The surface this antibody covers is a mix of helix, strand and loop, rich in lysines and glutamates, with a few nonpolar and aromatic side chains among them. It belongs to a bacterial DUF5678 domain-containing protein. All structures and binding outcomes here are computed predictions, and none comes from an experiment.

The target sequence: MKAIDMTPIIKKYPGYFVALSYDRKEVLGKGHTPEEALEEANKKGYKDPILTKIPNENRSYLLCSRLNSHT

The starting antibody Fv: VH: EVQLVESGGGLVQPGGSLRLSCAASGFSSDDIDVHWVRQAPGKGLEWLGEIDTAINELDYADSVKGRFTISADTSKNTAYLQMNSLRAEDTAVYYCARLDENIRGPYLAYWGQGTLVTVSS VL: DIQMTQSPSSLSASVGDRVTITCRASQDIRSDLAWYQQKPGKAPKLLIYSASSLYSGVPSRFSGSGSGTDFTLTISSLQPEDFATYYCQQTYRSPLTFGQGTKVEIK

Predicted structure:
């Protein structure tokens, strides 16, 4: 079972908390706090989503861009 | 040439159903992130919901939840809005819109031309 | 749901005027705000994202400012093509609500 690709979430929701389905295939809710993300998932009928913080990964992209700038 | 084209609008009686399509071209990803927004005559914009196939996200405004269904077919680069139990207050121009993959956040950079739905006896 | 209230509902202005439109959120939305321009019979166009970032291809006379609950769109020197209706939209949480719009008309 493959985890969701983080790249599109990071672009859409950088620094957010997201609530994922148990199999980690669906974004059920999001918010700037874990409580907000959980609330959205609960409104959809999901009792125990997986809460995770989406990184502000600009630093990682910047480092990768510098390493690949020769191309 | 990024392009979004809505279709499927028309005249429908109250209680009827209609399916709108949003065909996309010129995007680099096969995934679909489409928002539906409507505008009643002489009124402002109302966000209806979204589908994002890359992250399997699906959300609805309360005003349409239970009556409208958003879906997508990535093999056709097309999103759909199935509208059921239509009422006069659903009369509007319906837009589909998409994010720009080159900016961060859920901002609606690309819009179709809109399709008119008229609900009248 | 987060309510977005724009002021004024309409305004009249002349070419060259500085125009300011405000948008107030019913709760703190940080900087999760967009501005759109819409002309009659046309789809909206994105002007500003993240409260203050100018979208590609948008003239530099447009600027956005604010955070939290109070936001401003400024047109530094109004041009003939800027007569339109302007909408704010919060992107902080679903539903991604719009303000009711501000119509900018020629004086």
């Amino acid at each position: 079972m493959k985890a969701i690709d983080m790249t599109p979430i990071i672009k859409k929701y950088p620094g957010y908390f997201v609530a994922l389905s148990y199999d980690r295939k669906e974004v059920l809710g999001k918010g700037h706090t874990p409580e907000e993300a959980l609330e959205e998932a609960n409104k959809k009928g999901y009792k125990d989503p997986i809460l995770t913080k989406i990184p502000n990964e600009n630093r990682s992209y910047l480092l990768c861009s510098r390493l690949n700038s020769h191309t | 040439e990024v392009q979004l084209v809505e279709s499927g609008g028309g005249l429908v009686q109250p209680g009827g159903s209609l399916r709108l399509s949003c065909a996309a071209s010129g995007f680099s990803s096969d995934d679909i992130d489409v928002h539906w927004v409507r505008q009643a005559p002489g009124k402002g914009l109302e966000w209806l919901g979204e589908i994002d196939t890359a992250i399997n996200e699906l959300d609805y405004a309360d005003s349409v939840k239970g009556r409208f269904t958003i879906s997508a077919d990535t093999s056709k680069n097309t999103a759909y809005l199935q509208m059921n139990s239509l009422r006069a207050e659903d009369t509007a121009v319906y837009y589909c819109a998409r994010l720009d993959e080159n900016i961060r956040g859920p901002y609606l950079a690309y819009w179709g031309q809109g399709t008119l739905v008229t609900v009248s006896s | 749901d987060i309510q977005m209230t724009q002021s004024p509902s309409s305004l009249s202005a002349s070419v060259g005027d500085r125009v300011t439109i405000t948008c107030r959120a019913s709760q703190d939305i940080r900087s999760d705000l967009a501005w759109y321009q819409q002309k009659p019979g046309k789809a909206p166009k994105l002007l500003i994202y993240s409260a203050s970032s100018l979208y590609s291809g948008v003239p530099s006379r447009f600027s956005g400012s604010g955070s939290g609950t109070d936001f401003t769109l400024t047109i530094s020197s109004l041009q003939p093509e800027d007569f339109a209706t302007y909408y704010c939209q919060q992107t902080y949480r679903s539903p991604l609500t719009f303000g009711q719009g501000t119509k900018v008309e020629i004086k």

HC and LC mark the antibody's heavy and light chains, each numbered sequentially. At the start, HC Asp33, Glu50, Asp52 and Glu57 gather around target Lys12, while the light chain meets target Tyr16 and His32. Each mutant is built on and compared with the baseline, the best design so far.

What happens with LC R93N, in CDR-L3? It comes out about level in the prediction. Arg93 forms a salt bridge with target Glu39 but also sits near the like charge of target Lys43. Asparagine gives up both and only grazes target Gly31 and Glu36, so the lost attraction and lost repulsion may cancel.

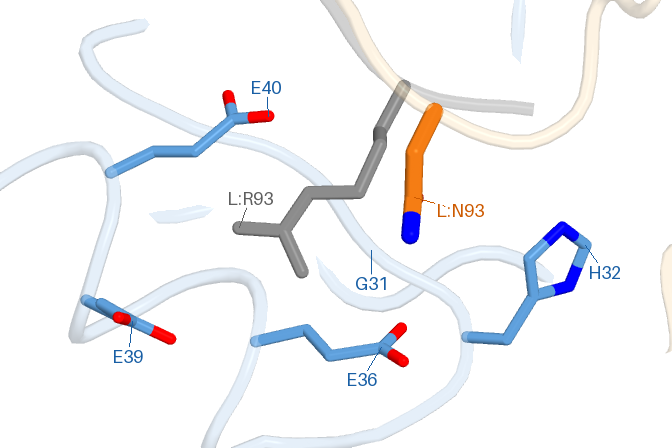
LC R93N near target Glu36 and Glu39, with the old side chain in gray, the new one in orange and target residues in blue. Only one of the repeated predictions is pictured each time, with dashes for its possible hydrogen bonds; only those that persist from model to model count as bonds in the text.

How about HC I55V in CDR-H2 with HC R104P in CDR-H3? The prediction is essentially a tie. Valine keeps isoleucine's nonpolar contacts with target Pro8, Ile9 and Val27, and its backbone hydrogen bond to Val27. Proline drops the arginine's contacts with target Pro14 and Asn58. Elsewhere, HC Asp33 and Leu99 let go of target Lys12, while HC Glu101 pairs with target Lys11, perhaps in compensation.

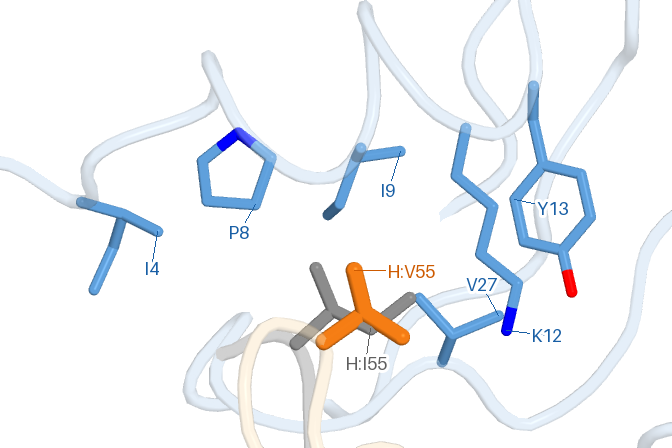
HC I55V beside target Pro8, Ile9 and Val27.

What do HC D52P and LC Y92T do together? They come out far behind in the prediction. In the baseline, HC Asp52 pairs with target Lys12, and LC Tyr92 lies against target His32 and Glu36. The mutant cannot be placed reliably on the target. Lost charge, a stiffened CDR-H2 backbone or the missing ring could each be responsible.

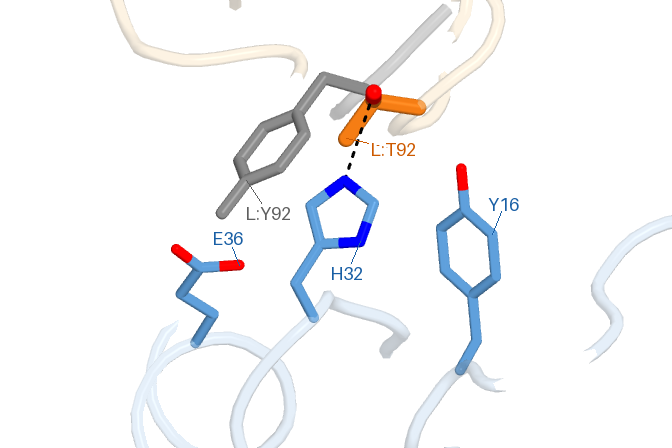
LC Y92T with target Tyr16, His32 and Glu36.

Where do HC E57Q, HC L58E and LC D32Y lead? This mutant runs roughly even with the baseline in the prediction. Gln57 trades salt bridges to target Lys12 and Lys30 for a hydrogen bond to Lys30, and loses target Tyr13. Position 58 loses its backbone bond to target Lys44. Meanwhile LC Tyr32 rests against target Tyr16 and His32, where aspartate made hydrogen bonds, and bonds to the backbone of target Pro14. Light-chain gains may offset heavy-chain losses.

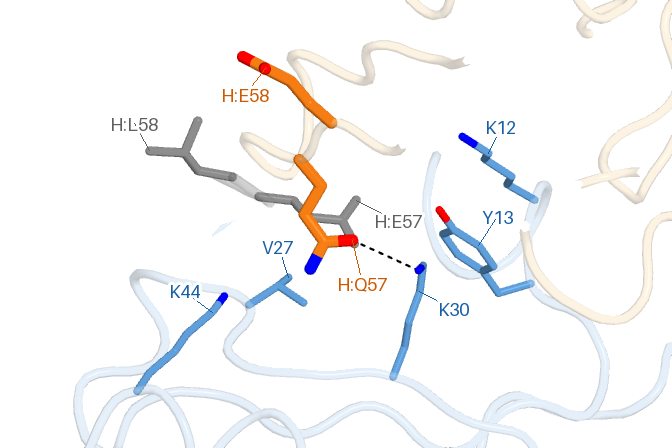
HC E57Q and L58E near target Lys12, Tyr13, Lys30 and Lys44.

What comes of HC I55G with LC R30K? The pair falls behind in the prediction, with no dependable binding position. Glycine removes the side chain that covers target Pro8, Ile9 and Val27. Lysine keeps the charge of LC Arg30 but lacks the flat guanidinium group that may suit its neighbor, target His32. Either change could be the cost.

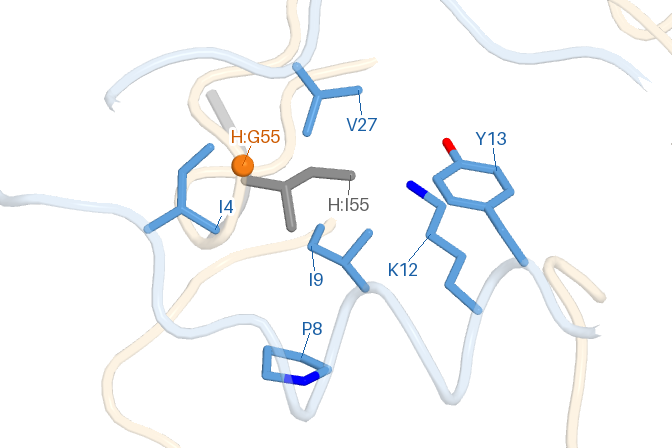
HC I55G next to target Pro8, Ile9 and Val27.

How does LC Y92F fare alone? The predicted result is about unchanged. Phenylalanine still leans on target His32, but without a hydroxyl it loses the hydrogen bond to target Glu36. That bond appears dispensable, at least while the ring remains.

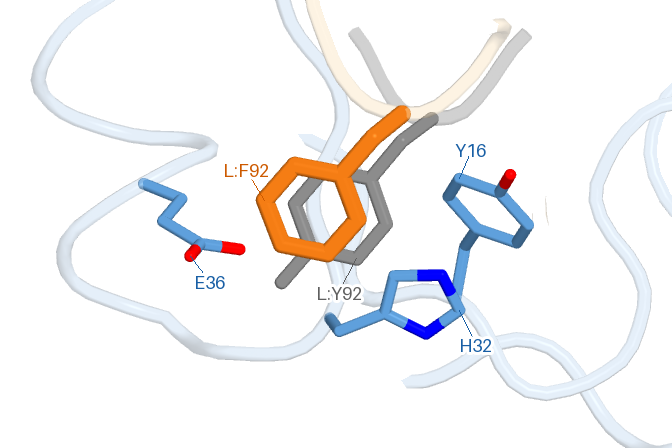
LC Y92F beside target His32 and Glu36.

And HC N56Y, in CDR-H2? It comes out behind in the prediction. Asn56 hydrogen-bonds to the backbone of target Lys25 and touches target Glu26. Tyrosine lies against both residues but loses the bond. Since this is the only edit, it suggests that a small polar group reaching the backbone is worth more here than extra bulk.

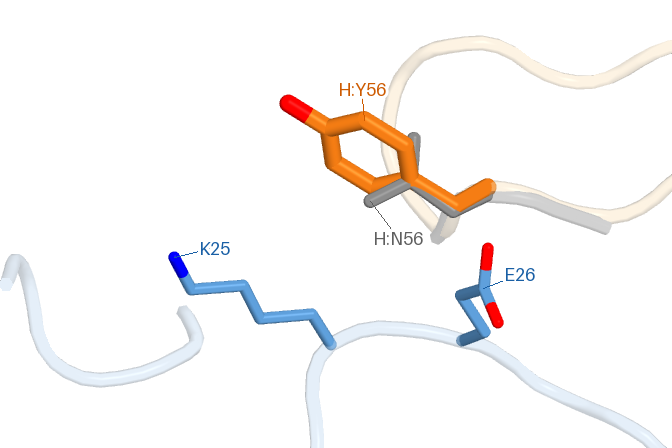
HC N56Y with target Lys25 and Glu26.

What follows from HC D59E plus LC S94D? In the prediction, neither mutant nor baseline pulls ahead. HC Asp59 pairs with target Lys30 and Lys44, whereas glutamate keeps only Lys44. LC Asp94 takes over the salt bridge to Lys30, where serine had a hydrogen bond. Both new acids sit near target Glu40, and that repulsion may eat up any gain.

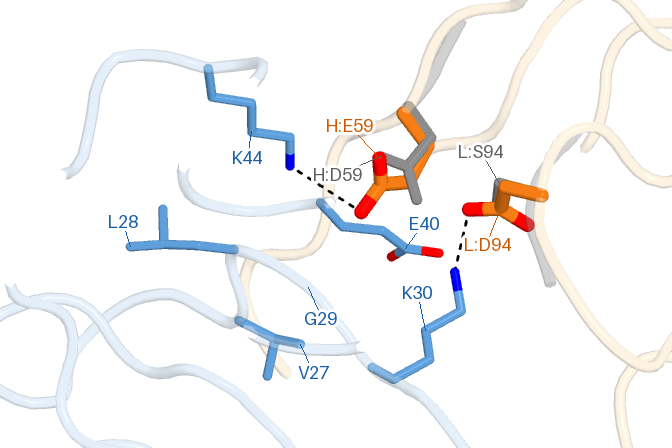
HC D59E and LC S94D around target Lys30, Glu40 and Lys44.

What about HC I55W with HC L99Y? This mutant trails the baseline in the prediction. Both edits put large rings where aliphatic side chains meet the target, Ile55 at the patch around target Ile9 and Val27, and Leu99 against target Lys12. Crowding is plausible, but the modelled complex is too uncertain to locate it.

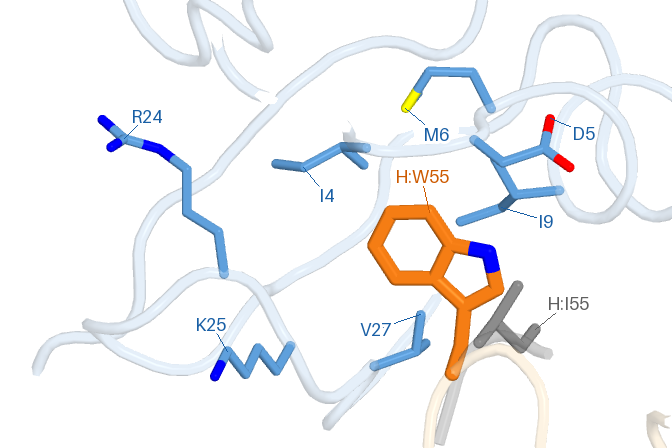
HC I55W near target Ile4, Ile9 and Val27.

How do HC D33P, LC R30K and LC D32G play out? They land far behind in the prediction, and no trustworthy arrangement emerges. Proline removes an acid that pairs with target Lys12, glycine removes the side chain that bonds to target Tyr16 and His32, and lysine alters another partner of His32. Disturbing both regions at once may be too much.

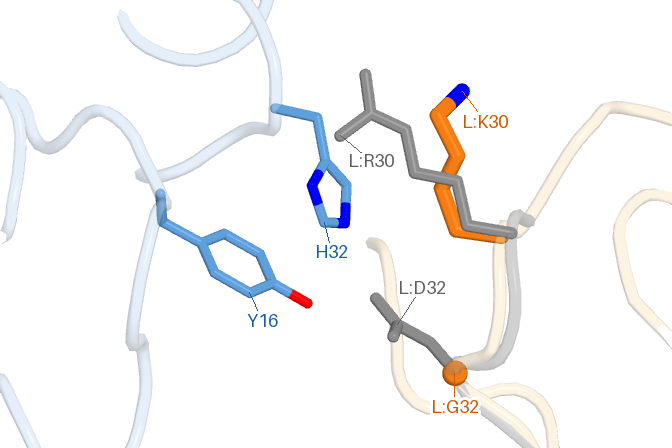
LC R30K and D32G near target Tyr16 and His32, with the mutant laid onto the baseline's pose.

What is the effect of HC E57Y with LC Y55Q? The mutant comes out ahead in the prediction and becomes the baseline. Glu57 engaged target Lys12, Tyr13 and Lys30. Tyrosine instead lays its ring against target Val27, Lys30 and Glu40, and hydrogen-bonds to Glu40, an acid that glutamate would repel. HC Glu50 leaves target Lys12, but HC Gly105 gains a backbone bond to it. LC position 55 has no stable target contact before or after, so Tyr57 is the likelier cause, though it is not tested alone.

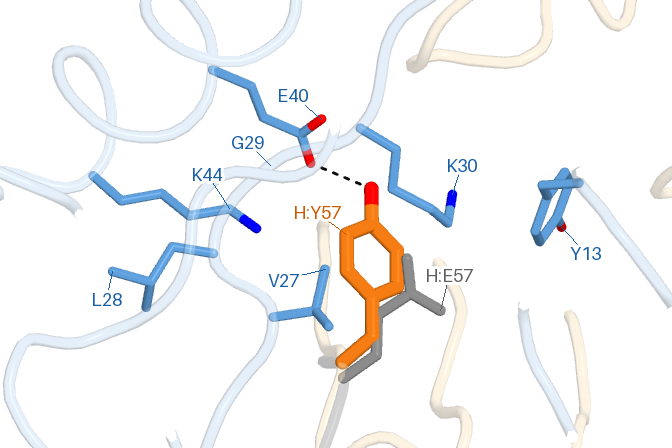
HC E57Y among target Val27, Lys30 and Glu40.

What if HC Y57I, E101N and R104T arrive together? The prediction puts them far behind, without a reliable placement. Isoleucine has neither the ring nor the hydroxyl that tyrosine offers target Glu40, and threonine shortens the side chain lying on target Pro14. Glu101 has no lasting target contact to lose, though it could influence the shape of CDR-H3. The effects cannot be separated.

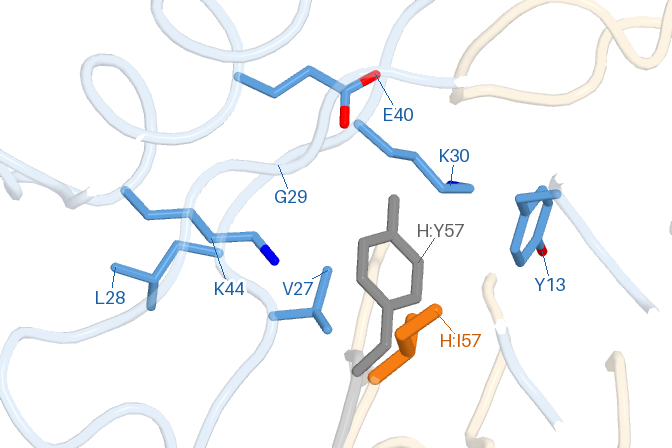
HC Y57I with target Val27, Lys30 and Glu40.

Where does HC I55M stand? It moves ahead in the prediction and is carried forward. Methionine keeps isoleucine's contacts with target Ile9 and Val27, including the backbone bond, and also reaches target Tyr13 and Lys30. A long, flexible, unbranched chain seems to fill this patch better. Nearby, HC Ala54 gains a backbone bond to target Asp5 and HC Glu50 pairs with target Lys30, although HC Asp31 now sits near the like charge of Asp5.

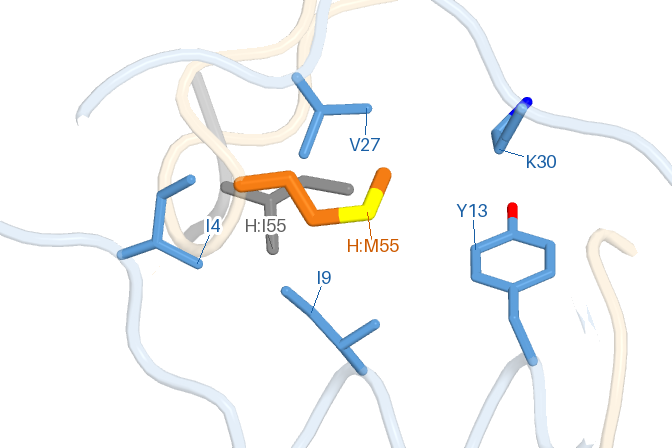
HC I55M amid target Ile9, Tyr13, Val27 and Lys30.

How does CDR-H2 respond to HC M55L, Y57I and D59S? The mutant comes out far behind in the prediction, and its docking is uncertain. Serine removes an acid close to target Glu40, which might be expected to help. But branched side chains replace both the methionine and the tyrosine that cover target Val27 and Lys30. Both mutants carrying Y57I fare badly, making it a suspect without proving the case.

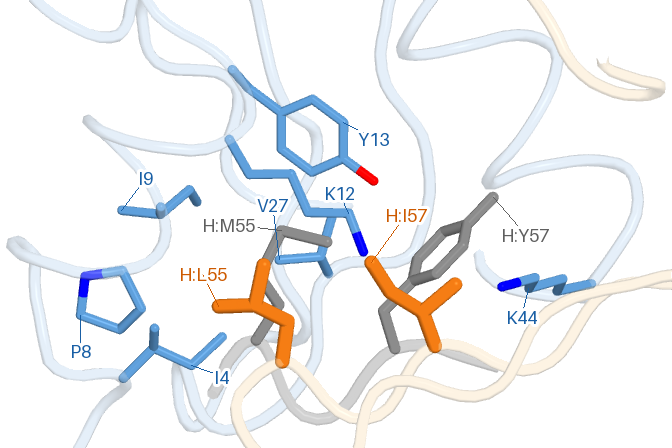
HC M55L and Y57I near target Ile9, Tyr13 and Val27.

What do HC E50D, HC L99T and LC L96Y bring? Together they come out ahead in the prediction, and all three join the baseline. The shorter HC Asp50 gives up the salt bridge to target Lys30. LC Tyr96 hydrogen-bonds to that lysine from a position where leucine made no regular contact, and HC Tyr57 now bonds to it too. HC Thr99 replaces leucine's nonpolar contact with target Lys12 with a hydrogen bond. Well-placed hydroxyls may suit both lysines, but no single edit can take the credit.

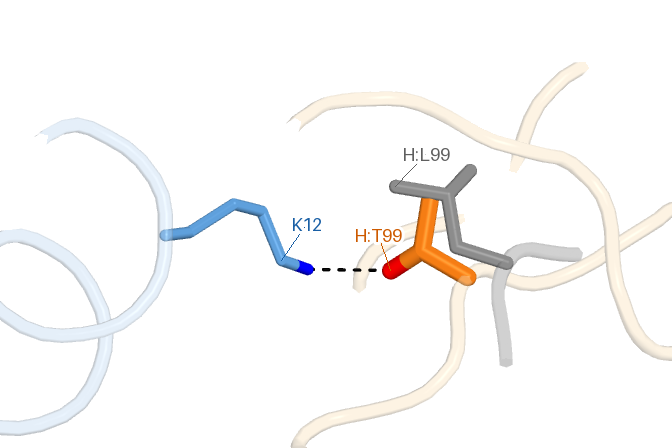
HC L99T beside target Lys12.

What happens under HC D31Y, HC A54R and LC R30Q? They finish far behind in the prediction. Tyr31 ends the like-charge encounter with target Asp5 but finds no partner. Arg54 still touches target Pro8, yet loses alanine's backbone bond to Asp5 and brings positive charge near target Lys12. LC Gln30 only brushes target His32, where arginine lay against it. HC Asn56 also loses target Met1 and Lys2, so the arginine may be unsettling CDR-H2, though the other edits could contribute.

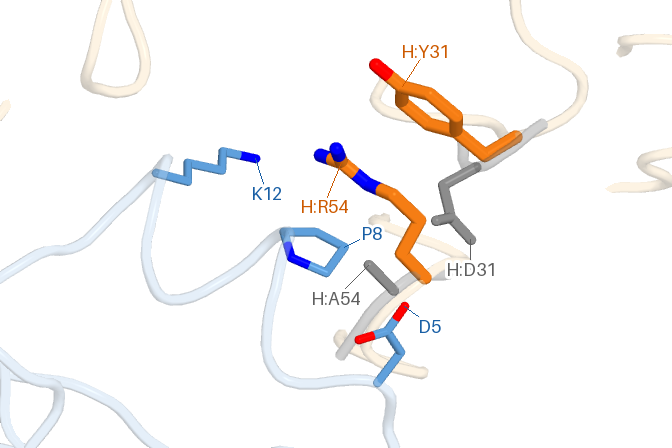
HC A54R and D31Y near target Asp5, Pro8 and Lys12.

What does HC R104D do by itself? It slips behind in the prediction. In this baseline, Arg104 lies along target Pro14 and forms a salt bridge with target Glu57. Aspartate loses both and faces that glutamate with a like charge, while HC Thr99 loses its bond to target Lys12. Since proline was tolerated here on the starting design, repulsion may matter more than the missing arginine.

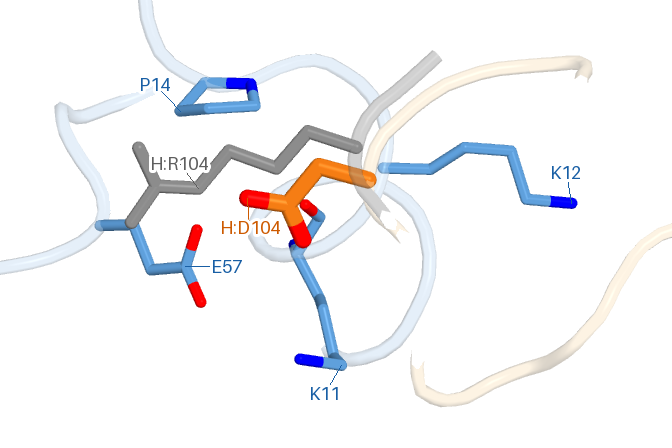
HC R104D with target Pro14 and Glu57.

The best design overall carries HC E50D, I55M, E57Y and L99T, plus LC Y55Q and L96Y. It comes out far ahead of the start in the prediction, with a confidently modelled interface.

Its sequence: VH: EVQLVESGGGLVQPGGSLRLSCAASGFSSDDIDVHWVRQAPGKGLEWLGDIDTAMNYLDYADSVKGRFTISADTSKNTAYLQMNSLRAEDTAVYYCARTDENIRGPYLAYWGQGTLVTVSS VL: DIQMTQSPSSLSASVGDRVTITCRASQDIRSDLAWYQQKPGKAPKLLIYSASSLQSGVPSRFSGSGSGTDFTLTISSLQPEDFATYYCQQTYRSPYTFGQGTKVEIK

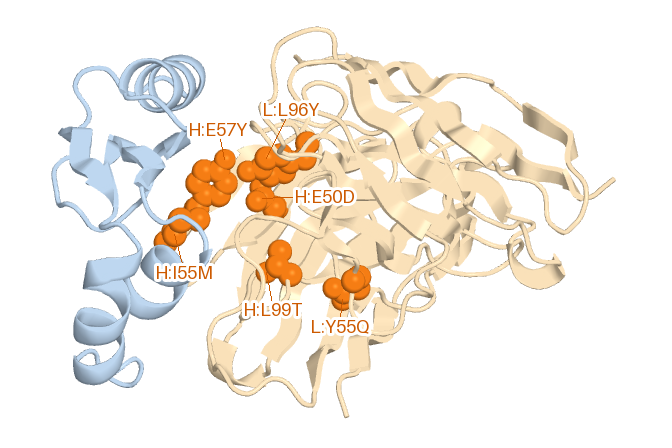
The whole final complex, with the target in pale blue, the binder in pale orange and side chains that differ from the start as orange spheres.

So what does this target want? The predictions favor a CDR-H2 that fits closely over the patch around target Ile9, Tyr13 and Val27. That means a flexible nonpolar methionine at HC 55 and a small polar asparagine at HC 56 to bond with the target backbone, the two preferences supported by single edits. Evidence from combined edits adds a tyrosine at HC 57, reaching target Lys30 and Glu40, and a small residue at HC 54.

Around the lysines, the favored design mixes acids with hydroxyls: HC Asp33 and Thr99 for target Lys12, and LC Tyr96 for target Lys30. It keeps HC Arg104 by target Glu57, and meets target His32 with LC Arg30, Asp32 and a ring at LC 92. The hydroxyl on that ring and the charge at LC 93 look optional.

The predictions argue against tyrosine at HC 56 and an acid at HC 104. More tentatively, because these edits came with others, they disfavor glycine, tryptophan or leucine at HC 55, isoleucine at HC 57, arginine at HC 54, and prolines in place of the acids at HC 33 and 52.